# A nanobody against an archaeal DUF1805 protein

The surface this nanobody covered was a patch of strand and loops, flanked by helices, on a DUF1805 domain-containing protein from Archaea. Every structure here was computed, and every effect is a prediction about the interface rather than a measurement.

The target sequence: MLIEQIPLENGCVLGLRFEMQKYPLLVIRAEKGFLMCGYLNISAAEALGDTAAKVKGVQNFEDMLKTTVVEVTKFAGELGIEIGMTGREAMEKMC

The starting nanobody: ELQLVESGGGLVQAGGSLTVSCAASGFTISDYYMGWSRQAPGKERELVAMIVTNGATLYADTVEGRFTISRDNAKNTLYLQMNSLKPEDTAMYYCVATNGKAYFFSAEYFKYWGQGTQVTVSG

A model of the two together, with the target as the first chain:
Amino acid sequence: MLIEQIPLENGCVLGLRFEMQKYPLLVIRAEKGFLMCGYLNISAAEALGDTAAKVKGVQNFEDMLKTTVVEVTKFAGELGIEIGMTGREAMEKMC
Amino acid sequence: ELQLVESGGGLVQAGGSLTVSCAASGFTISDYYMGWSRQAPGKERELVAMIVTNGATLYADTVEGRFTISRDNAKNTLYLQMNSLKPEDTAMYYCVATNGKAYFFSAEYFKYWGQGTQVTVSG
Repeated sequence: MLIEQIPLENGCVLGLRFEMQKYPLLVIRAEKGFLMCGYLNISAAEALGDTAAKVKGVQNFEDMLKTTVVEVTKFAGELGIEIGMTGREAMEKMC
Repeated sequence: ELQLVESGGGLVQAGGSLTVSCAASGFTISDYYMGWSRQAPGKERELVAMIVTNGATLYADTVEGRFTISRDNAKNTLYLQMNSLKPEDTAMYYCVATNGKAYFFSAEYFKYWGQGTQVTVSG
């Protein structure tokens, strides 16, 4: 398991990497919400009232920040996070 | 009045290519989330591609690398270039639009639907 601080423009966020069997479980957490990889379920986050966005096809934190957001929860939308942003742009709005 | 009119569908051989078009009127397409949805016989409607207001594009896994969505803002026209077509791509293809929020890559968020254009892939 790896935990890494990642500096962004608007704050520092926390990256969590847990090795599954073939692909890592990746999460990047800011004060207001989190960015998830393909292992996690956005509908579950929505039902829990989370501020969350999802990217797919990522193997490290850099991939997560460069990759296009494909799903957002309602509360992420209220922060101005949209489908089509990069993960970095989404994380900046969660700081 | 908002209108979406699809054209360019037809019969094409497997492995072939086809471009479908959607002429939009009554609104500016760059202000809307635009997309292509399809429905095969006996199947649910499926969003296959979308282009958001900032120009970013998203695709269903089943078509990524083969289909390209694009728009011409001067002509207020949306396109879907379909390459490497397979029989599974046979469906009615609908131009779709929404000015509301879309949280997931899903046809359910698209408020406005055209009449559709039939694409049939044989062989």

Numbering runs sequentially along each chain, not by an antibody scheme.

At the start, Y33 in the binder's CDR1 loop hydrogen-bonded to target E82. In CDR2, A56 rested on target G84, and L58 on target V70 and I83. In CDR3, F104 lay against target I42 and E71, while Y103 touched target V72, K74 and G77 and made a backbone-to-backbone hydrogen bond with V72. Each variant was built on the running best and compared with it.

## The aromatic residues and CDR2

We begin in CDR3 with Y103->V, which was predicted to bind worse. The tyrosine had reached across target V72, K74 and G77, and with valine the nanobody could not be placed reliably. Valine was probably too short to cover that surface.

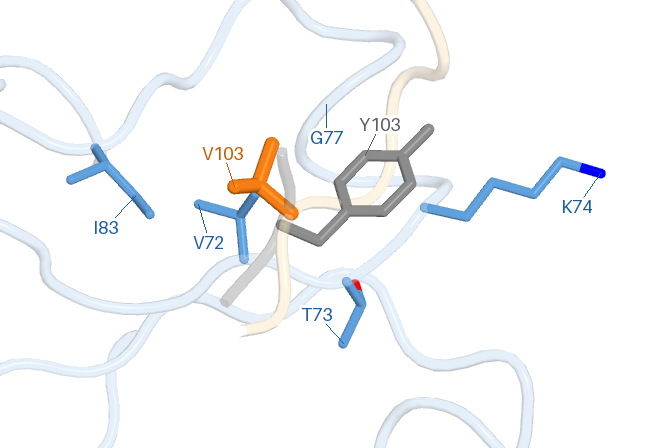
Y103->V near target V72, K74 and G77, with the old side chain gray, the new one orange and target residues blue. Dashes in these pictures mark polar contacts in a single prediction; the text counts only contacts that most of the models share.

Y103->I was also predicted to bind worse. Isoleucine adds a carbon to valine, yet the complex was again uncertain, suggesting that a little more hydrophobic bulk could not replace the ring.

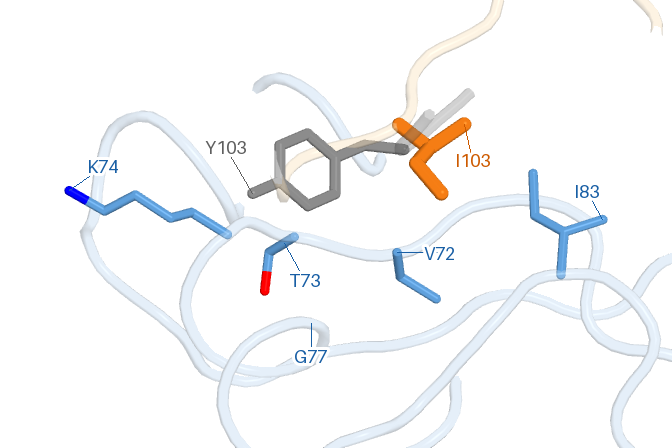
Y103->I beside target V72, K74 and G77.

In CDR1, Y33->D gave worse predicted binding. The hydroxyl that had bonded to target E82 was gone, and no dependable arrangement emerged. An acid facing a glutamate may have added repulsion to the loss of the ring.

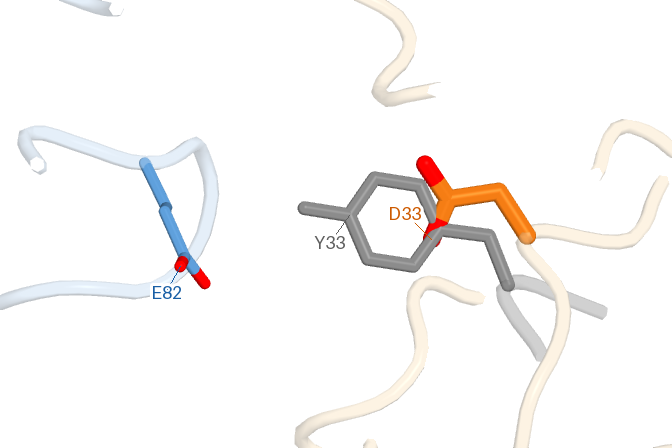
Y33->D with target E82.

The double mutation Y103->F/F105->I was predicted to bind worse. It kept the ring at 103 without its hydroxyl, and replaced a CDR3 phenylalanine that had only brushed target V70, E71 and I83. The placement became uncertain, and neither mutation could be blamed alone.

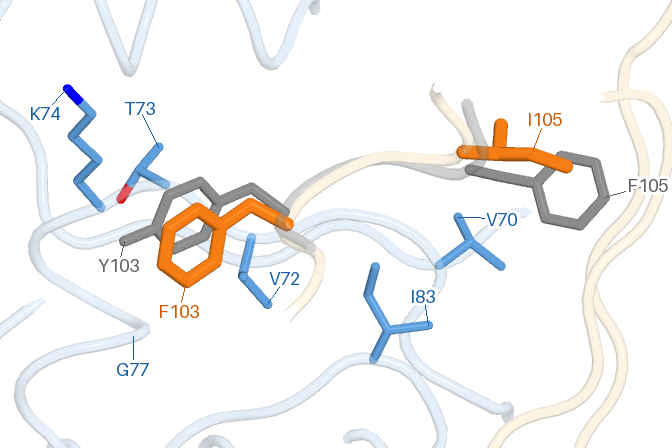
Y103->F/F105->I near target V70, V72, K74 and I83.

In CDR2, V52->L/T53->N lowered predicted binding. V52 had grazed target I83 and G84, while T53 had no lasting contact. Without a trustworthy model of the new complex, the contacts offered little explanation.

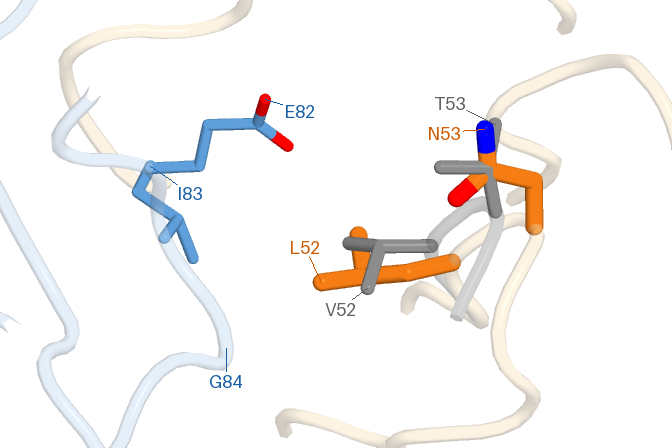
V52->L/T53->N near target E82, I83 and G84.

Further along that loop, L58->S was predicted to bind worse. Leucine had covered target V70 and I83, and the variant found no convincing position. A small polar serine presumably made a poor partner for those two hydrophobic side chains.

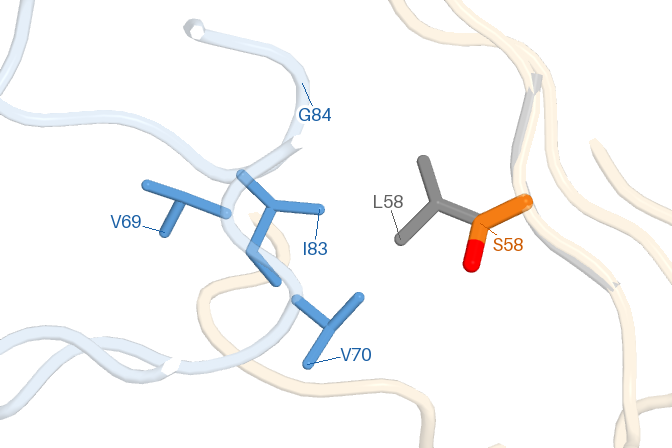
L58->S laid onto the earlier design's pose, near target V70 and I83.

Back in CDR3, the prediction for Y103->T was worse binding. The tyrosine's contacts again gave way to an unresolved complex. Threonine, valine and isoleucine all branch close to the backbone and generally suit strands, but apparently none could stand in for a long, flat side chain.

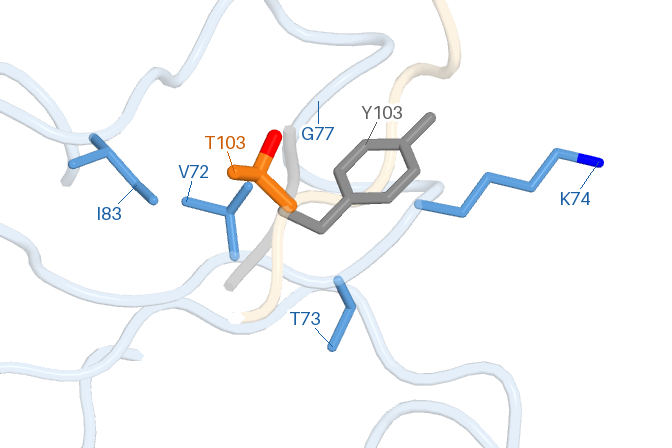
Y103->T beside target V72, K74 and G77.

Y33->L was predicted to bind worse as well. Leucine could not hydrogen-bond to target E82, and the binding geometry was left in doubt. Since leucine is neutral, repulsion could not explain both losses at this position. The starting design remained the running best.

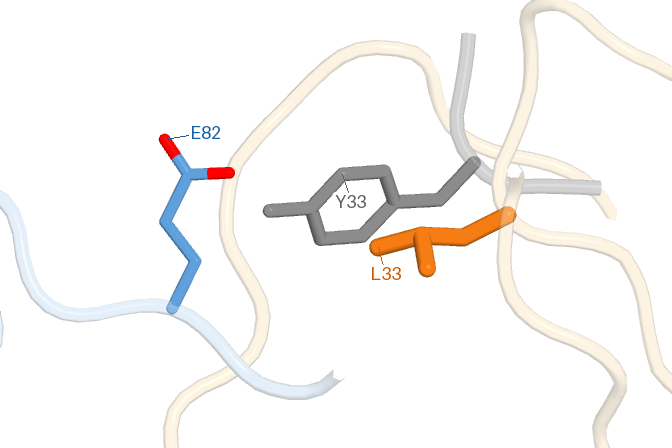
Y33->L with target E82.

## Along CDR3 and across to CDR1

A102->P, in CDR3, was predicted to bind better and became the running best. Proline only skimmed target I83, as alanine had, but the neighbouring binder residue K101 now lay against target E82. Proline restricts the backbone, so it may have held the loop in a helpful shape.

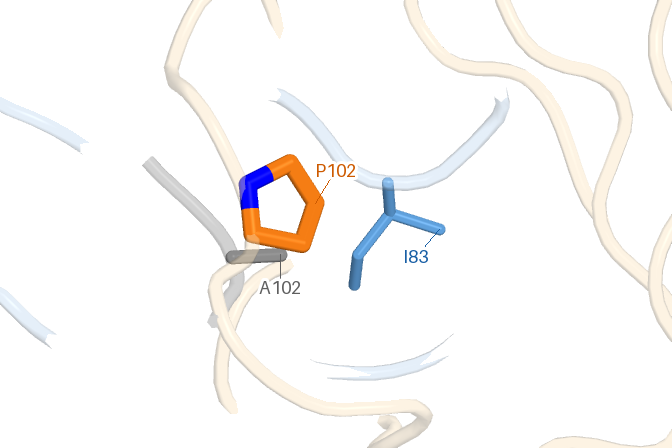
A102->P beside target I83.

Near the end of CDR3, K111->D left predicted binding about the same and was not kept. Neither residue made sustained contact with the target, which probably explains why reversing the charge mattered so little.

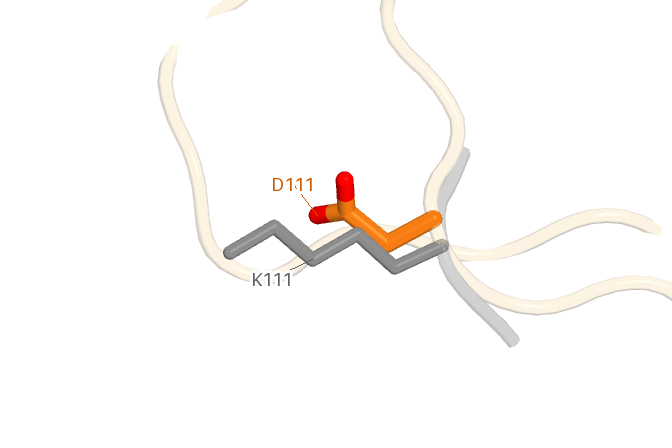
K111->D, with no target residue close enough to draw.

Y32->F/F104->R was predicted to bind better, and both mutations were carried forward. Position 32, in CDR1, had no consistent contact before or after. Arginine at 104 lay against target I42 and E71, as phenylalanine had. A positive charge beside that glutamate is a plausible reason for the gain, but this variant did not separate the two mutations.

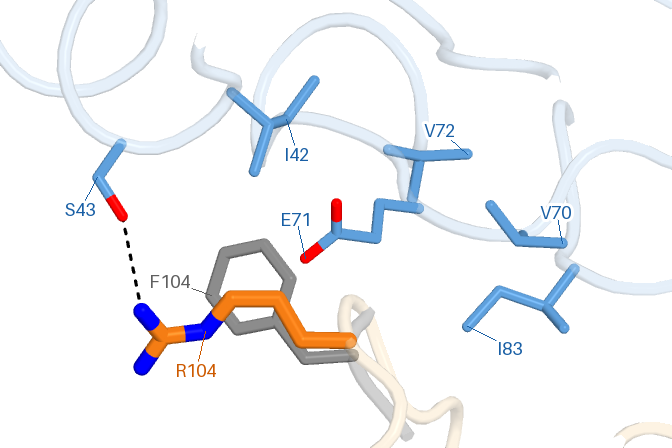
F104->R near target I42, S43 and E71.

With Y33->F, predicted binding was essentially unchanged, and tyrosine stayed. The hydrogen bond to target E82 gave way to a light touch on E82 and I83. Set beside aspartate and leucine, this suggested that the ring mattered more than its hydroxyl, although those were tested on the starting design.

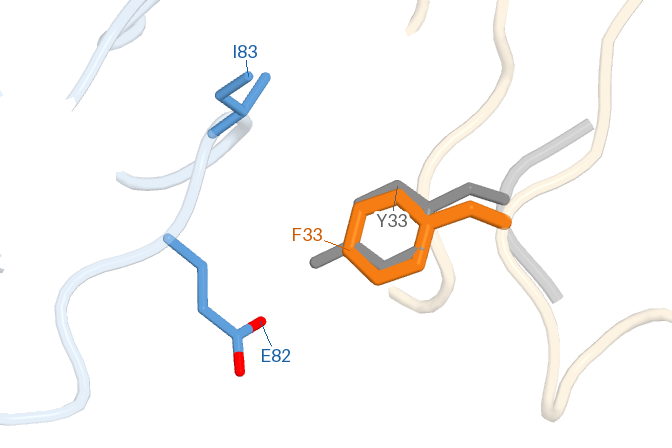
Y33->F beside target E82 and I83.

P102->A/R104->G was predicted to bind far worse. Alanine still skimmed target I83, but binder K101 no longer rested on target E82. Glycine gave up arginine's packing on target I42 and E71, and only grazed V70, E71 and I83. A looser loop and a missing side chain may both have contributed.

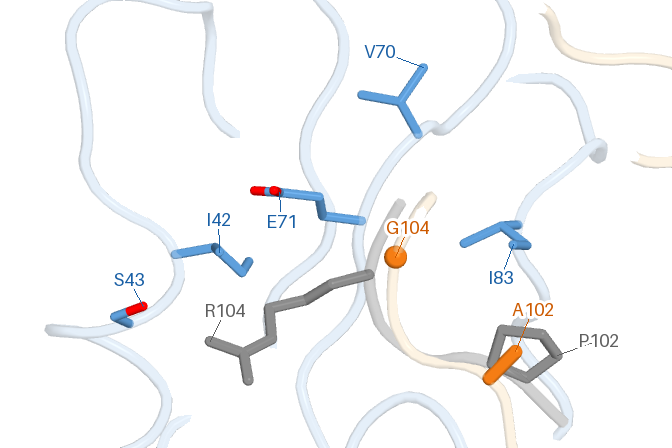
P102->A/R104->G near target I42, E71 and I83.

K111->D came up again, on the newer running best, and again made no real difference to predicted binding. The position still had no regular partner on the target, and lysine was retained.

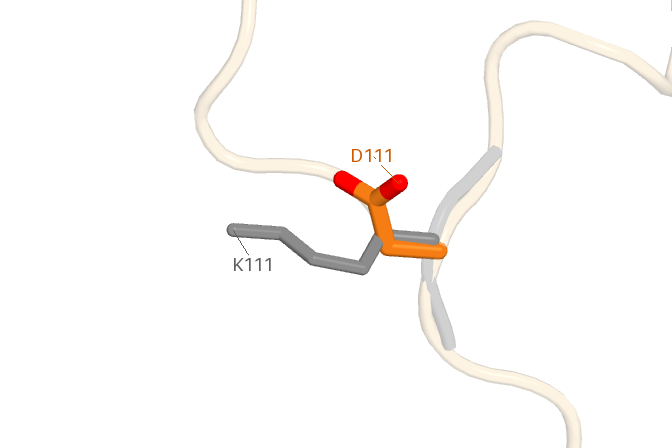
K111->D, with no target residue within drawing distance.

R104->A was predicted to bind worse. Alanine kept contact with target E71 but not I42. Elsewhere, binder M50 gained contact with target I83 while binder V52 and L58 lost theirs, and binder N54 lost a hydrogen bond to the backbone of target G84. Shortening one CDR3 side chain seemed to shift how CDR2 sat.

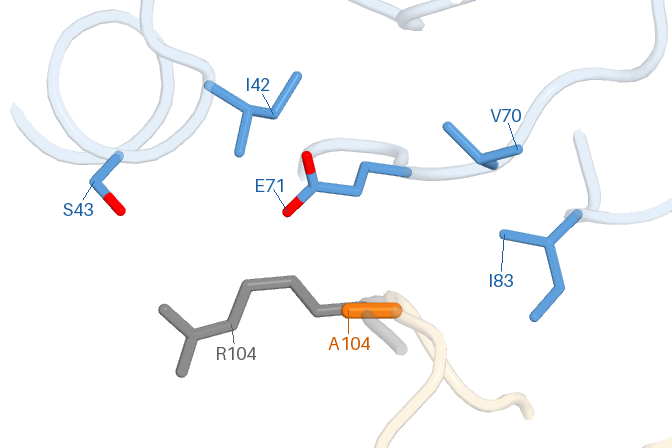
R104->A near target I42, E71 and I83.

Y109->W, also in CDR3, was predicted to bind better and joined the running best. Neither ring engaged the target steadily. Binder Y103 regained its contact with target G77, while target G84 lost its contact with binder V52 and its hydrogen bond with binder N54. This mixed exchange did not clearly explain the gain.

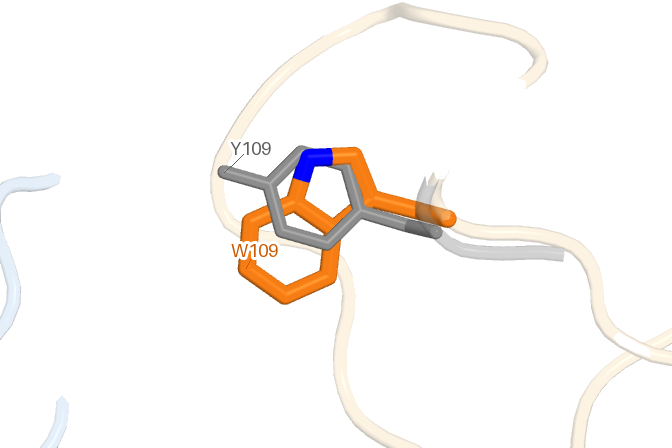
Y109->W, with no target residue near enough to show.

## The surface around target E71 and I83

R104->G, this time alone, was predicted to bind worse. In the running best, arginine lay against target I42 and E71, formed salt bridges with E46 and E71, and hydrogen-bonded to the backbone of V72. Glycine kept only glancing contacts with V70, E71 and I83. As with alanine, the likely cost was both reach and charge.

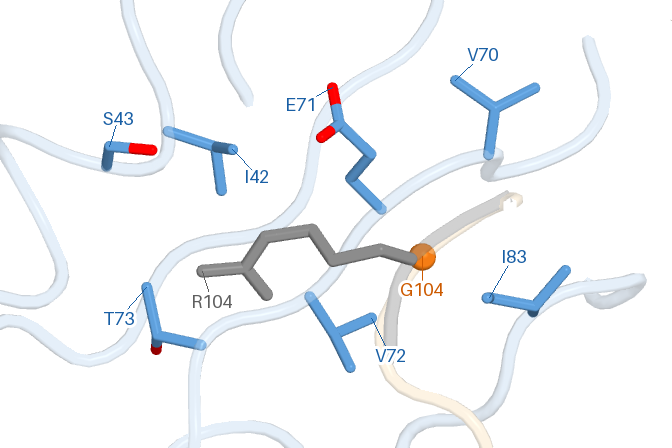
R104->G near target I42, E71 and V72.

For V52->F/R104->I, predicted binding was far worse. Valine had rested on target I83 and arginine had paired with the two glutamates, but the variant had no credible placement. Isoleucine cannot form salt bridges, and phenylalanine may have crowded CDR2, though their shares of the loss were unknown.

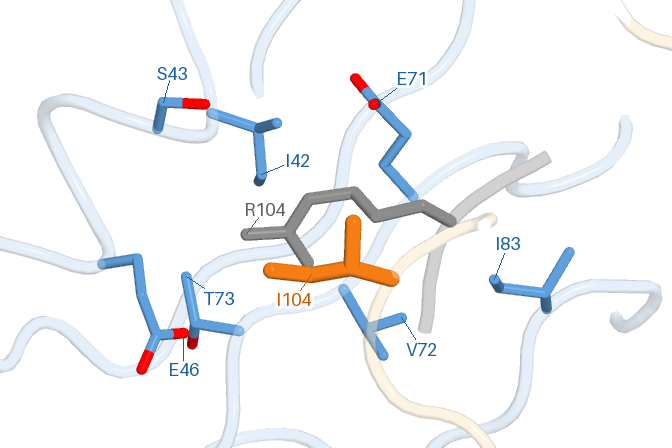
R104->I near target I42, E46 and E71.

In CDR2, L58->M was predicted to bind worse. Leucine had spanned target T68, V70 and I83, whereas methionine held only I83. Binder V52 gained contact with target G84, but binder R104 lost target I42 and its hydrogen bond to V72. Together with serine, this suggested that the site favored leucine's branched shape as well as its hydrophobicity.

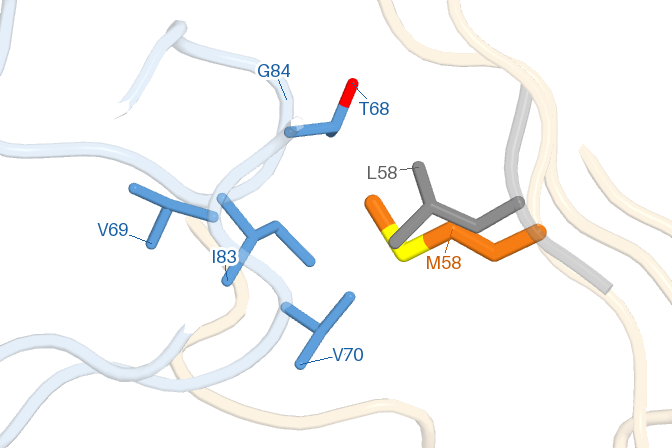
L58->M near target T68, V70 and I83.

## The whole interface

The best design overall carried Y32->F/A102->P/F104->R/Y109->W. It was predicted to bind far better than the start, with moderate confidence in the modelled interface.

Its sequence: ELQLVESGGGLVQAGGSLTVSCAASGFTISDFYMGWSRQAPGKERELVAMIVTNGATLYADTVEGRFTISRDNAKNTLYLQMNSLKPEDTAMYYCVATNGKPYRFSAEWFKYWGQGTQVTVSG

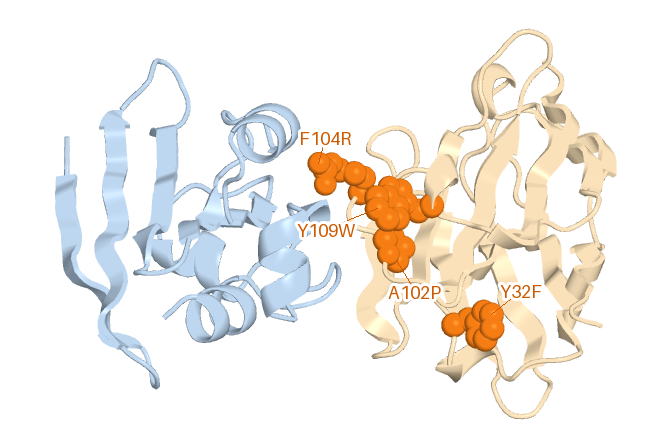
The final complex, with the target pale blue, the binder pale orange and side chains that differ from the start as orange spheres.

So what did this target want from a binder? In CDR3, the predictions favored tyrosine at 103, lying across target V72, K74 and G77, and a long, positive arginine at 104, reaching target I42, E46 and E71. They also favored leucine at 58 over target T68, V70 and I83, and an aromatic ring at 33 beside target E82.

Around that core, binder V52 and A56 rested on target I83 and G84. Binder K101 formed a salt bridge with target E82, and framework D61 formed one with target K56, though neither was varied. Proline at 102 and tryptophan at 109 helped with little or no direct contact, perhaps by shaping CDR3, while position 111 tolerated either charge.

The predictions argued against replacing the rings at 33 or 103 with smaller, nonaromatic side chains, trimming R104 to alanine or glycine, and exchanging L58 for a small polar residue or even a flexible hydrophobic one.